# Fitting a three-helix minibinder to a YaaR family protein

The surface this binder covers on its target, a YaaR family protein from Bacillota, is largely helical, with leucines and other nonpolar side chains bordered by lysine and arginine. The starting design, 77 residues long, lays its first and third helices against this patch and also touches a stretch near the target's N-terminus. All structures and binding effects here are computed predictions, not measurements.

Target: MSKAGARRDGTLLKSRRRSTSAPAEPVFGEVLRAEQTPELDLETALREIEEYGRRLEQSPVLANLLRYKKKVGDLLRFVIERSYAVQESSSYDPQGRRRLFVLVETINQKLEALVQDFLAKHGPPLDLVSRLDEIRGLLLDLHI

Starting binder: SIFEEALLEIDEALLDLYRGGADLNELEEAFAKYYAEYKKEYPESPELYTEEEFNAALNLLLYSVVDEVKAERAANQ

Structure prediction before any mutation:
């Protein structure tokens, strides 16, 4: 989120050796996030993912797939990190945690397969919508 | 991944050029320049940068921008 419109050479390949005017550090955004609850964060993230999924279905280009995948990946990372914090501060539940890891890995594998198919086919696969529906179902399983 | 982040940055740059009036030749030149800069910037991590995958992704981005340019030009007639 900290890429605040530096779309010119500053954002090109992330890295153009931008001649720096001293970049402002993004410390402020991190502080504001601290007050959100886990349930609210998950529901908000799922709504964002659904919005990106609709954009991808409406305009099935590689960039939109990568944006969707990034949003899903951010949520999966958050859920995994939360599971470590909860597990260590309370009684362990190895069955629930194992199911979570399998679900996360399954979602990641399906997203990677979509990217590879886009590249191999030089465009969206014909079953894009059904594969996104499958991922949506898996994402909803994260609630339990 | 860093490769996927680079592709998103290139996509944004091509769209900015298009909005600023760049034509197809300028987009292709920018595409080649960004690819060369990416290879130069990340020479130590080649597995994320297979030339074949990178070129496929950049061509896919170019196709989407080309279609948008063609649609805009048709609407201006």
């Amino acid at each position: 989120m900290s890429k605040a419109g530096a779309r010119r050479d500053g954002t090109l390949l992330k890295s153009r050796r931008r001649s720096t005017s001293a970049p402002a550090e993004p410390v402020f955004g991190e502080v504001l996030r601290a007050e959100q609850t886990p349930e609210l964060d998950l529901e908000t993230a799922l709504r964002e993912i659904e919005e990106y999924g609709r954009r991808l279905e409406q305009s099935p280009v590689l960039a939109n797939l990568l944006r969707y995948k990034k949003k899903v990946g951010d949520l999966l990372r958050f859920v995994i990190e939360r599971s470590y914090a909860v597990q260590e501060s309370s009684s362990y539940d190895p069955q629930g945690r194992r199911r979570l890891f399998v679900l996360v890995e399954t979602i990641n594998q399906k997203l990677e397969a979509l990217v590879q198919d886009f590249l191999a086919k030089h465009g969206p696969p014909l079953d894009l919508v059904s594969r996104l529906d499958e991922i949506r179902g898996l994402l909803l399983d994260l609630h339990i | 991944s860093i490769f996927e982040e680079a592709l998103l940055e290139i996509d944004e740059a091509l769209l900015d050029l298009y909005r600023g009036g760049a034509d197809l030749n300028e987009l292709e030149e920018a595409f080649a320049k960004y690819y060369a800069e990416y290879k130069k910037e990340y020479p130590e991590s080649p597995e994320l940068y297979t030339e074949e995958e990178f070129n496929a992704a950049l061509n896919l981005l170019l196709y989407s921008v080309v279609d948008e340019v063609k649609a805009e030009r048709a609407a201006n007639q």

Each mutant is made from, and compared with, the best design so far, called the reference.

## Aspartate in place of Glu5

Glu5, on the binder's first helix, only grazes the target's Lys70. With aspartate here, predicted affinity roughly matches the reference, which stays. The shorter side chain forms a salt bridge with Lys70, but exposed charge pairs compete with water and may add little.

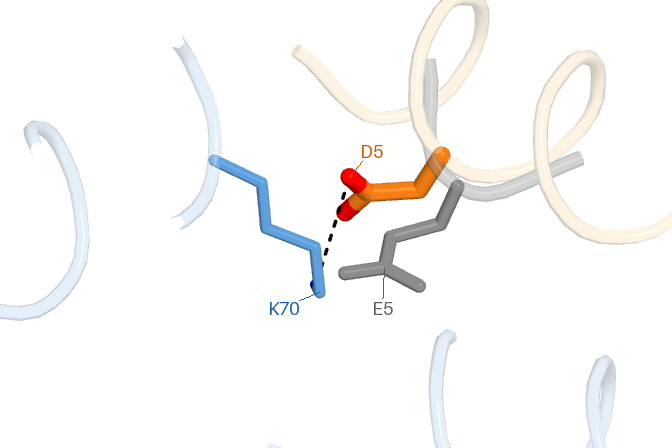
Aspartate in place of Glu5 beside target Lys70, with the old side chain gray, the new one orange and target residues blue. Here and below, any dashes link polar atoms that lie close in one sampled model; the description keeps to bonds found in a majority of the models.

## Leucine in place of Ser45

The binder's Ser45 sits in a loop and has no stable contact with the target. Leucine is a predicted setback. It finds no partner either, and as the binder shifts, its Asp11 stops packing against target Ala63. The contacts do not reveal why a loop mutation has this effect.

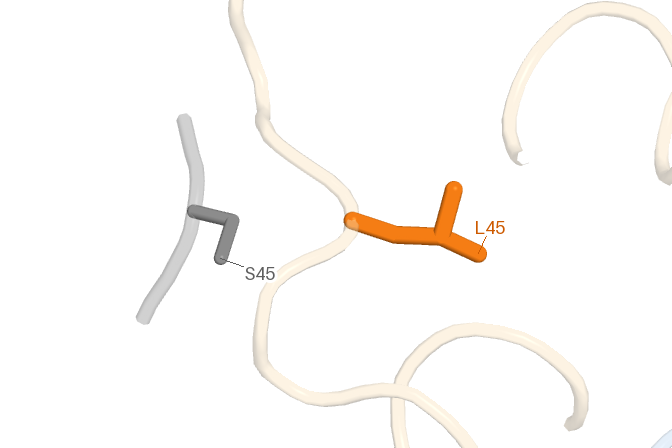
Leucine in place of Ser45, with the old binder overlaid on the new pose and no target residue close enough to draw.

## Tryptophan in place of Ala6

Ala6, in the binder's first helix, brushes the target's Leu13. The tryptophan mutant shows essentially unchanged binding in the prediction and is not kept. The large ring makes no lasting contact, so its extra surface apparently goes unused.

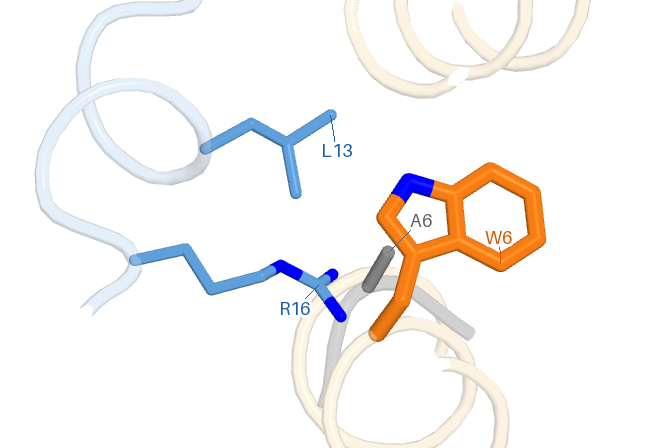
Tryptophan in place of Ala6, with target Leu13 and Arg16.

## Glycine in place of Glu4

The binder's Glu4 packs against target Leu66 and Lys69 and forms a salt bridge with the latter, but it also lies near the like charge of target Glu112. With glycine, predicted affinity falls below the reference. No reliable binding pose emerges. Glycine removes the repulsion, but it leaves no side chain for Lys69 and may loosen the start of the helix.

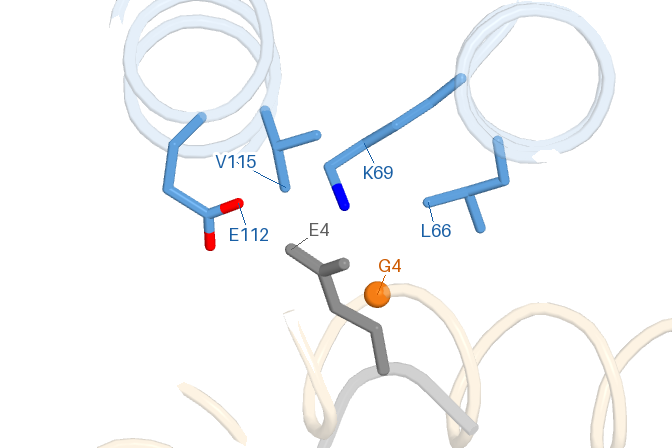
Glycine in place of Glu4, with target Leu66, Lys69, Glu112 and Val115.

## Serine in place of Glu4

The same binder glutamate, caught between the target's Lys69 and Glu112, now becomes serine. The predicted result is an improvement, and this mutant becomes the reference.

Ser4 hydrogen-bonds to Lys69 and packs against it. The binder shifts so that its Ser1 hydrogen-bonds to target Glu112 and its Phe3 meets target Leu119, while its Leu8 and Asp11 come off target Ala63. Serine probably succeeds because it drops the negative charge yet, unlike glycine, still offers Lys69 a partner.

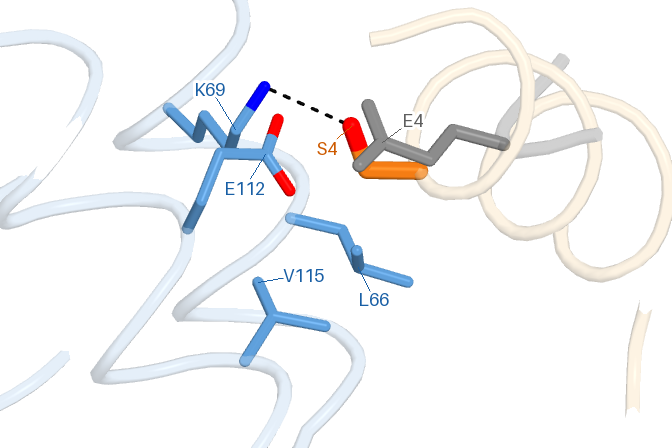
Serine in place of Glu4, with target Leu66, Lys69, Glu112 and Val115.

## Leucine in place of Phe3, serine in place of Glu53, isoleucine in place of Ser64

The binder's Phe3 and Glu53 both rest against target Leu119, and its Ser64 lightly touches target Val61 and Ala63. The triple mutant shows far poorer predicted binding, with no dependable pose. Smaller side chains may uncover Leu119, or branched isoleucine may crowd position 64, but these effects cannot be separated.

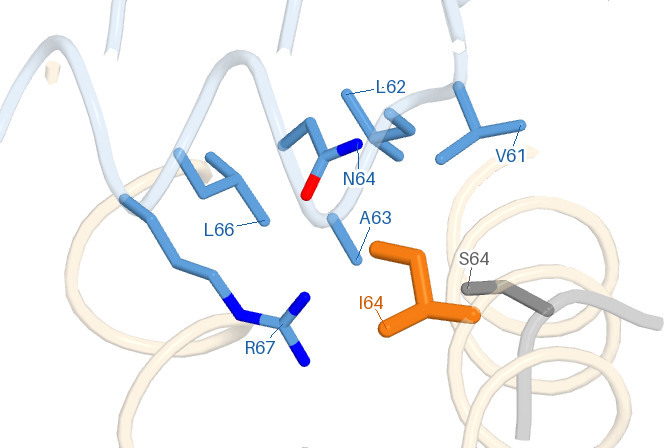
Isoleucine in place of Ser64, overlaid on the earlier pose near target Val61, Ala63 and their neighbors.

## Asparagine in place of Ser1, lysine in place of Glu5, glutamate in place of Lys33

In the reference, binder Ser1 hydrogen-bonds to target Glu112, binder Glu5 pairs with target Arg77, and binder Lys33 lies against the similarly charged target Arg8. Together, the mutations lower predicted affinity sharply and leave the pose uncertain. Turning the Arg77 salt bridge into a repulsion is a plausible cause, though the other two mutations could contribute.

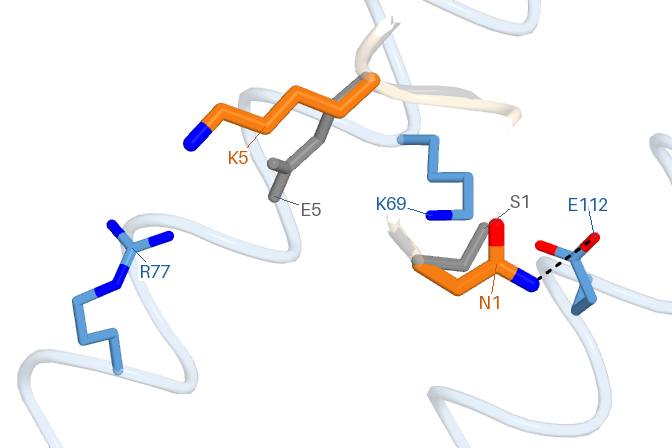
Asparagine in place of Ser1 and lysine in place of Glu5, with target Lys69, Arg77 and Glu112.

## Isoleucine in place of Ala13

Ala13, in the binder's first helix, has no persistent target contact. Isoleucine comes out as a predicted setback. The pose shifts, but the new side chain has no partner either, so the contacts offer no explanation. Isoleucine may simply suit the helix less well than alanine.

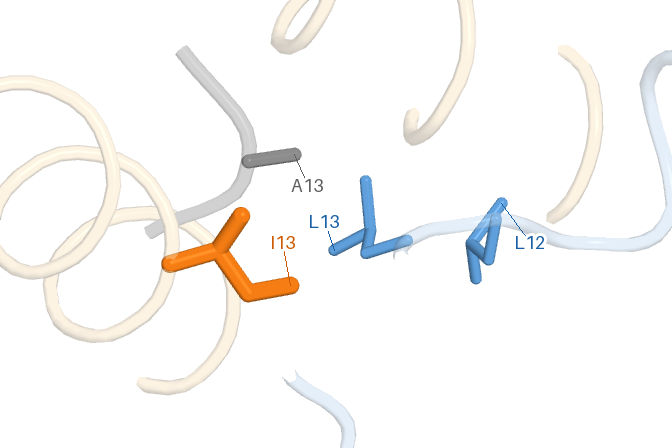
Isoleucine in place of the binder's Ala13, with target Leu12 and Leu13.

## Histidine in place of Tyr34

Tyr34, on the binder's second helix, packs against target Leu12. The histidine mutant is predicted to bind more weakly. Its smaller, more polar ring loses that contact, and binder Phe3 slips off target Leu119 as the pose changes. The loss of nonpolar packing at both places may account for the drop.

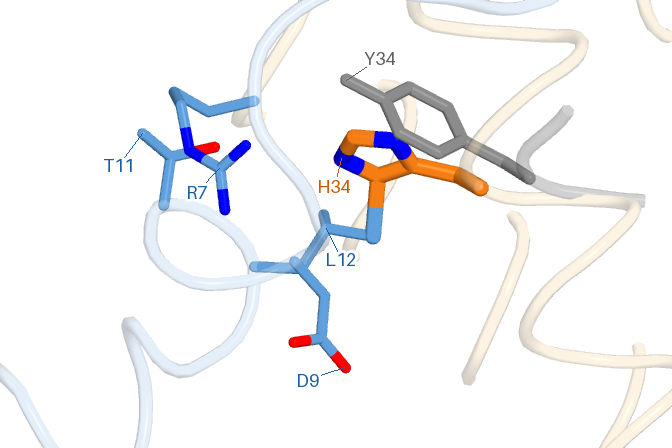
Histidine in place of Tyr34, with target Arg7, Asp9, Thr11 and Leu12.

## Tryptophan in place of Leu8

The binder's Leu8 nestles against target Leu66 and Lys70. With tryptophan, predicted affinity falls far below the reference. The binder adopts a different pose in which Trp8 has no steady contact, suggesting that the ring is too bulky for the space leucine fills.

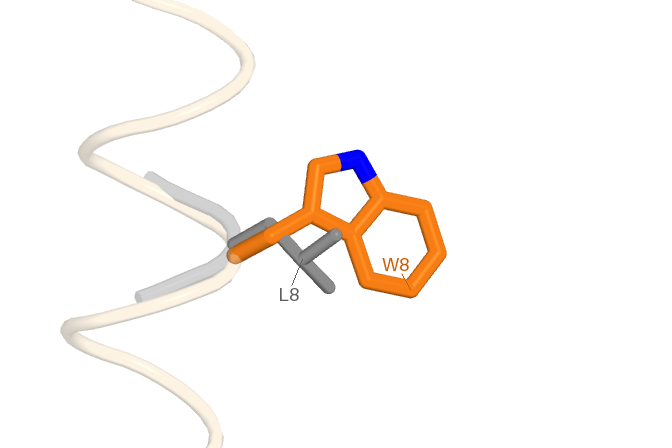
Tryptophan in place of Leu8, with the old binder overlaid on the new pose and no target residue within drawing range.

## Phenylalanine in place of Asp11

Asp11, on the binder's first helix, forms a salt bridge with target Arg67. Phenylalanine is a predicted improvement and is carried forward.

The ring packs against target Ala63 and Arg67, while the binder's neighboring Glu12 takes over the salt bridge. Binder Ser64 now packs on Ala63 and hydrogen-bonds to its backbone, although binder Tyr34 leaves target Leu12 and binder Leu61 leaves Ala63. The gain probably comes from covering nonpolar surface, including arginine's long stem, while its charge stays paired.

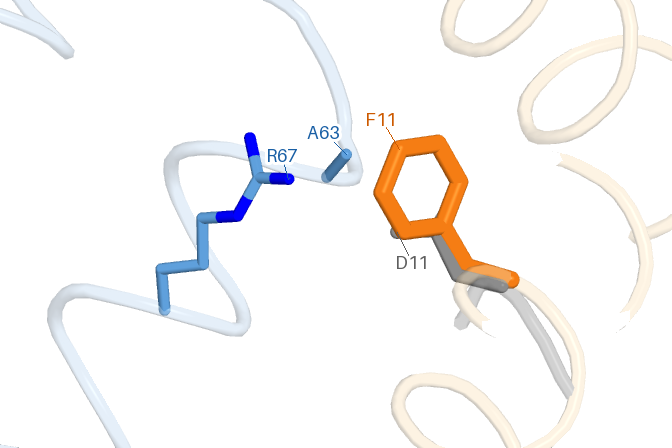
Phenylalanine in place of Asp11, with target Ala63 and Arg67.

## Glutamine in place of Leu60

Leu60, on the binder's third helix, packs among target Leu62, Phe118, Leu119 and His122. The glutamine mutant shows about the same predicted binding, so the reference stands.

Gln60 still touches Leu62 and His122 and adds a hydrogen bond to the Phe118 backbone. Binder Leu61 regains target Ala63, but binder Ser64 loses it, and the salt bridge from binder Glu12 to target Arg67 breaks. Gains and losses seem to cancel.

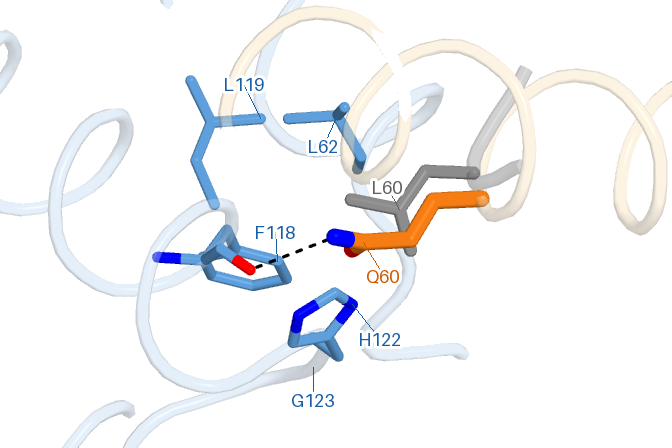
Glutamine in place of Leu60, with the old binder overlaid on the new pose beside target Leu62, Phe118, Leu119, His122 and Gly123.

## Serine in place of Ala56, glutamine in place of Leu60, valine in place of Asp67

All three sit on the binder's third helix. Ala56 touches target Leu119 and His122, Leu60 lies in the cluster just described, and Asp67 hydrogen-bonds to target Ser59. Predicted affinity rises, making this the new reference.

Ser56 keeps alanine's packing and hydrogen-bonds to the Leu119 backbone, Gln60 bonds to the backbone of target Phe118 and Gly123, and Val67 only skims target Ser59 and Val61. Binder Glu52 also gains a hydrogen bond to His122, and binder Leu8 packs on target Arg67. Backbone groups at a helix end often lack partners, which may explain why polar side chains suit this spot. Glutamine alone was neutral, so the gain seems to need one or both of the other mutations.

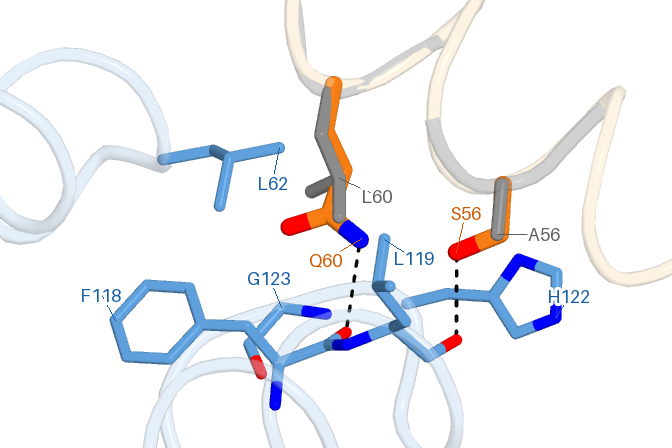
Serine in place of Ala56 and glutamine in place of Leu60, with the old binder overlaid on the new pose near target Phe118, Leu119, His122 and Gly123.

## Valine in place of Ile10, glycine in place of Glu41, isoleucine in place of Ser56

The binder's Ile10 and Glu41 make no steady target contact, whereas its Ser56 bonds to the backbone of target Leu119 and packs there and on His122. The combination is a large predicted setback.

Ile56 keeps the packing but cannot make the hydrogen bond. Binder Glu52 loses its bond to His122, though binder Gln60 gains contact with Leu119. Val10 and Gly41 remain away from the target but could weaken the binder's helices, so the lost bonds may be only part of the cause.

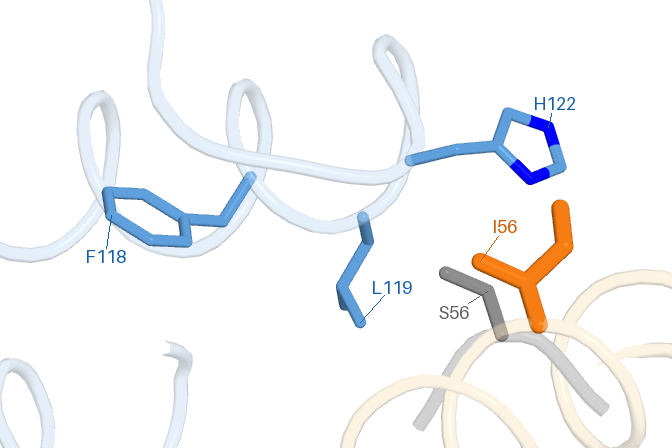
Isoleucine in place of Ser56, with target Phe118, Leu119 and His122.

## Lysine in place of Leu8

Binder Leu8 now packs against target Leu66, Arg67 and Lys70. The lysine mutant shows much poorer predicted binding and no convincing pose. A positive charge is probably unwelcome between two basic residues. Taken with the tryptophan result, this suggests a site selective for both size and nonpolar character.

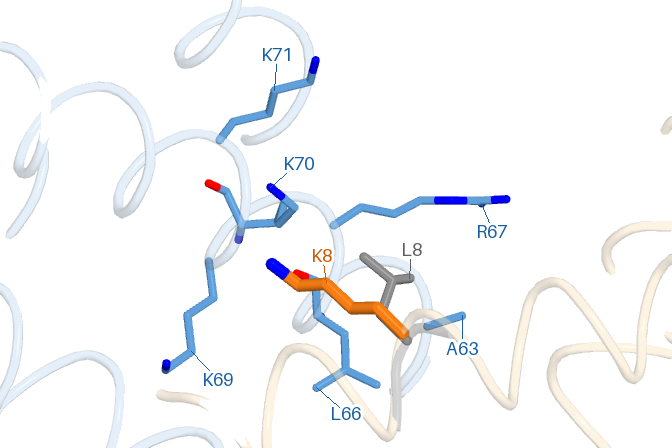
Lysine in place of Leu8, overlaid on the earlier pose near target Leu66, Arg67, Lys70 and their neighbors.

## Proline in place of Ala6, alanine in place of Leu17, glutamine in place of Glu41

None of these binder residues holds a steady contact with the target. With all three mutated, predicted affinity drops steeply and the pose becomes unreliable. The cause may lie within the binder, since proline disrupts helices and trimming a leucine can loosen a core, but no mutation is tested alone.

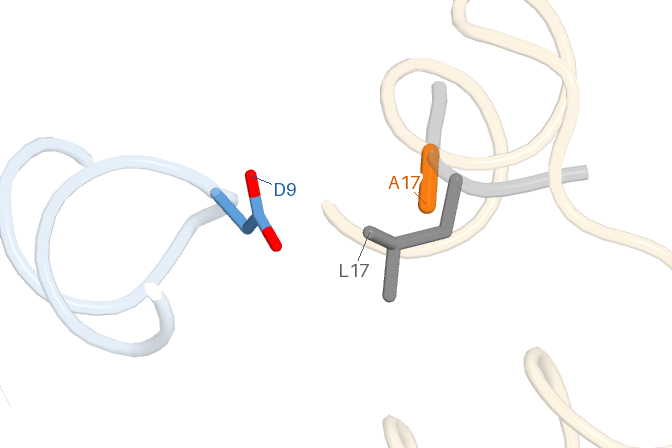
Alanine in place of Leu17, overlaid on the earlier pose near target Asp9.

## Arginine in place of Ser64

Binder Ser64 fits against target Val61 and Ala63 and hydrogen-bonds to the Ala63 backbone. Arginine is a major predicted setback, giving no trustworthy pose. The long, charged side chain probably cannot fit where the two proteins approach so closely.

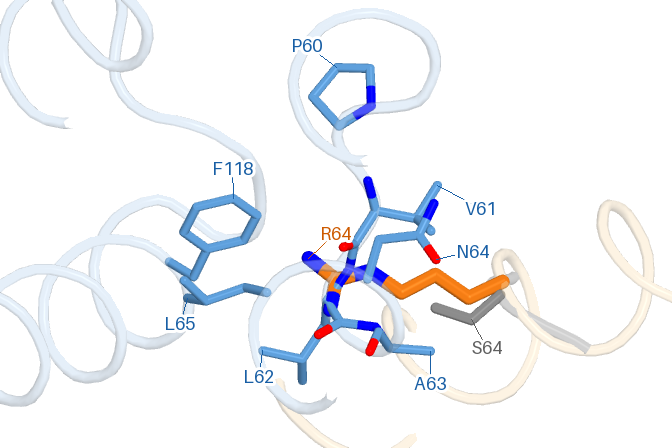
Arginine in place of Ser64, overlaid on the earlier pose near target Val61, Ala63 and their neighbors.

## What this target wants from a binder

The best design carries serine in place of Glu4, phenylalanine in place of Asp11, serine in place of Ala56, glutamine in place of Leu60 and valine in place of Asp67. Its interface is modelled with confidence, and it is predicted to bind far better than the starting design.

Final binder: SIFSEALLEIFEALLDLYRGGADLNELEEAFAKYYAEYKKEYPESPELYTEEEFNSALNQLLYSVVVEVKAERAANQ

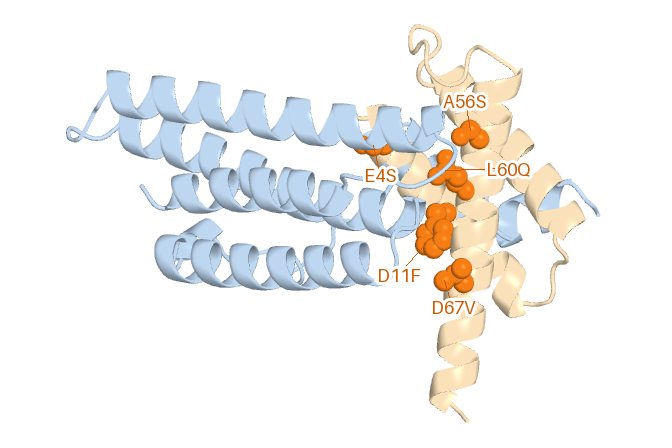
The final complex, with the target pale blue, the binder pale orange and side chains that differ from the start as orange spheres.

On the binder's first helix, the predictions favor nonpolar packing: leucines at 7 and 8 against target Leu66, and phenylalanine at 11 over target Ala63 and Arg67. A small, neutral hydrogen-bonding residue suits position 4, between target Lys69 and Glu112. Binder glutamates at 5, 12 and 68 pair with the target's Arg77 and Arg67.

On the third helix, they favor polar side chains that both pack and reach the target's backbone: serine at 56 with glutamine at 60 around target Phe118 to Gly123, a pairing favored only as part of a triple mutant, and a compact serine at 64 beside target Ala63.

They argue against bulk or positive charge at binder positions 8 and 64, glycine at 4, and adding hydrophobic side chains where the target offers nothing to pack against.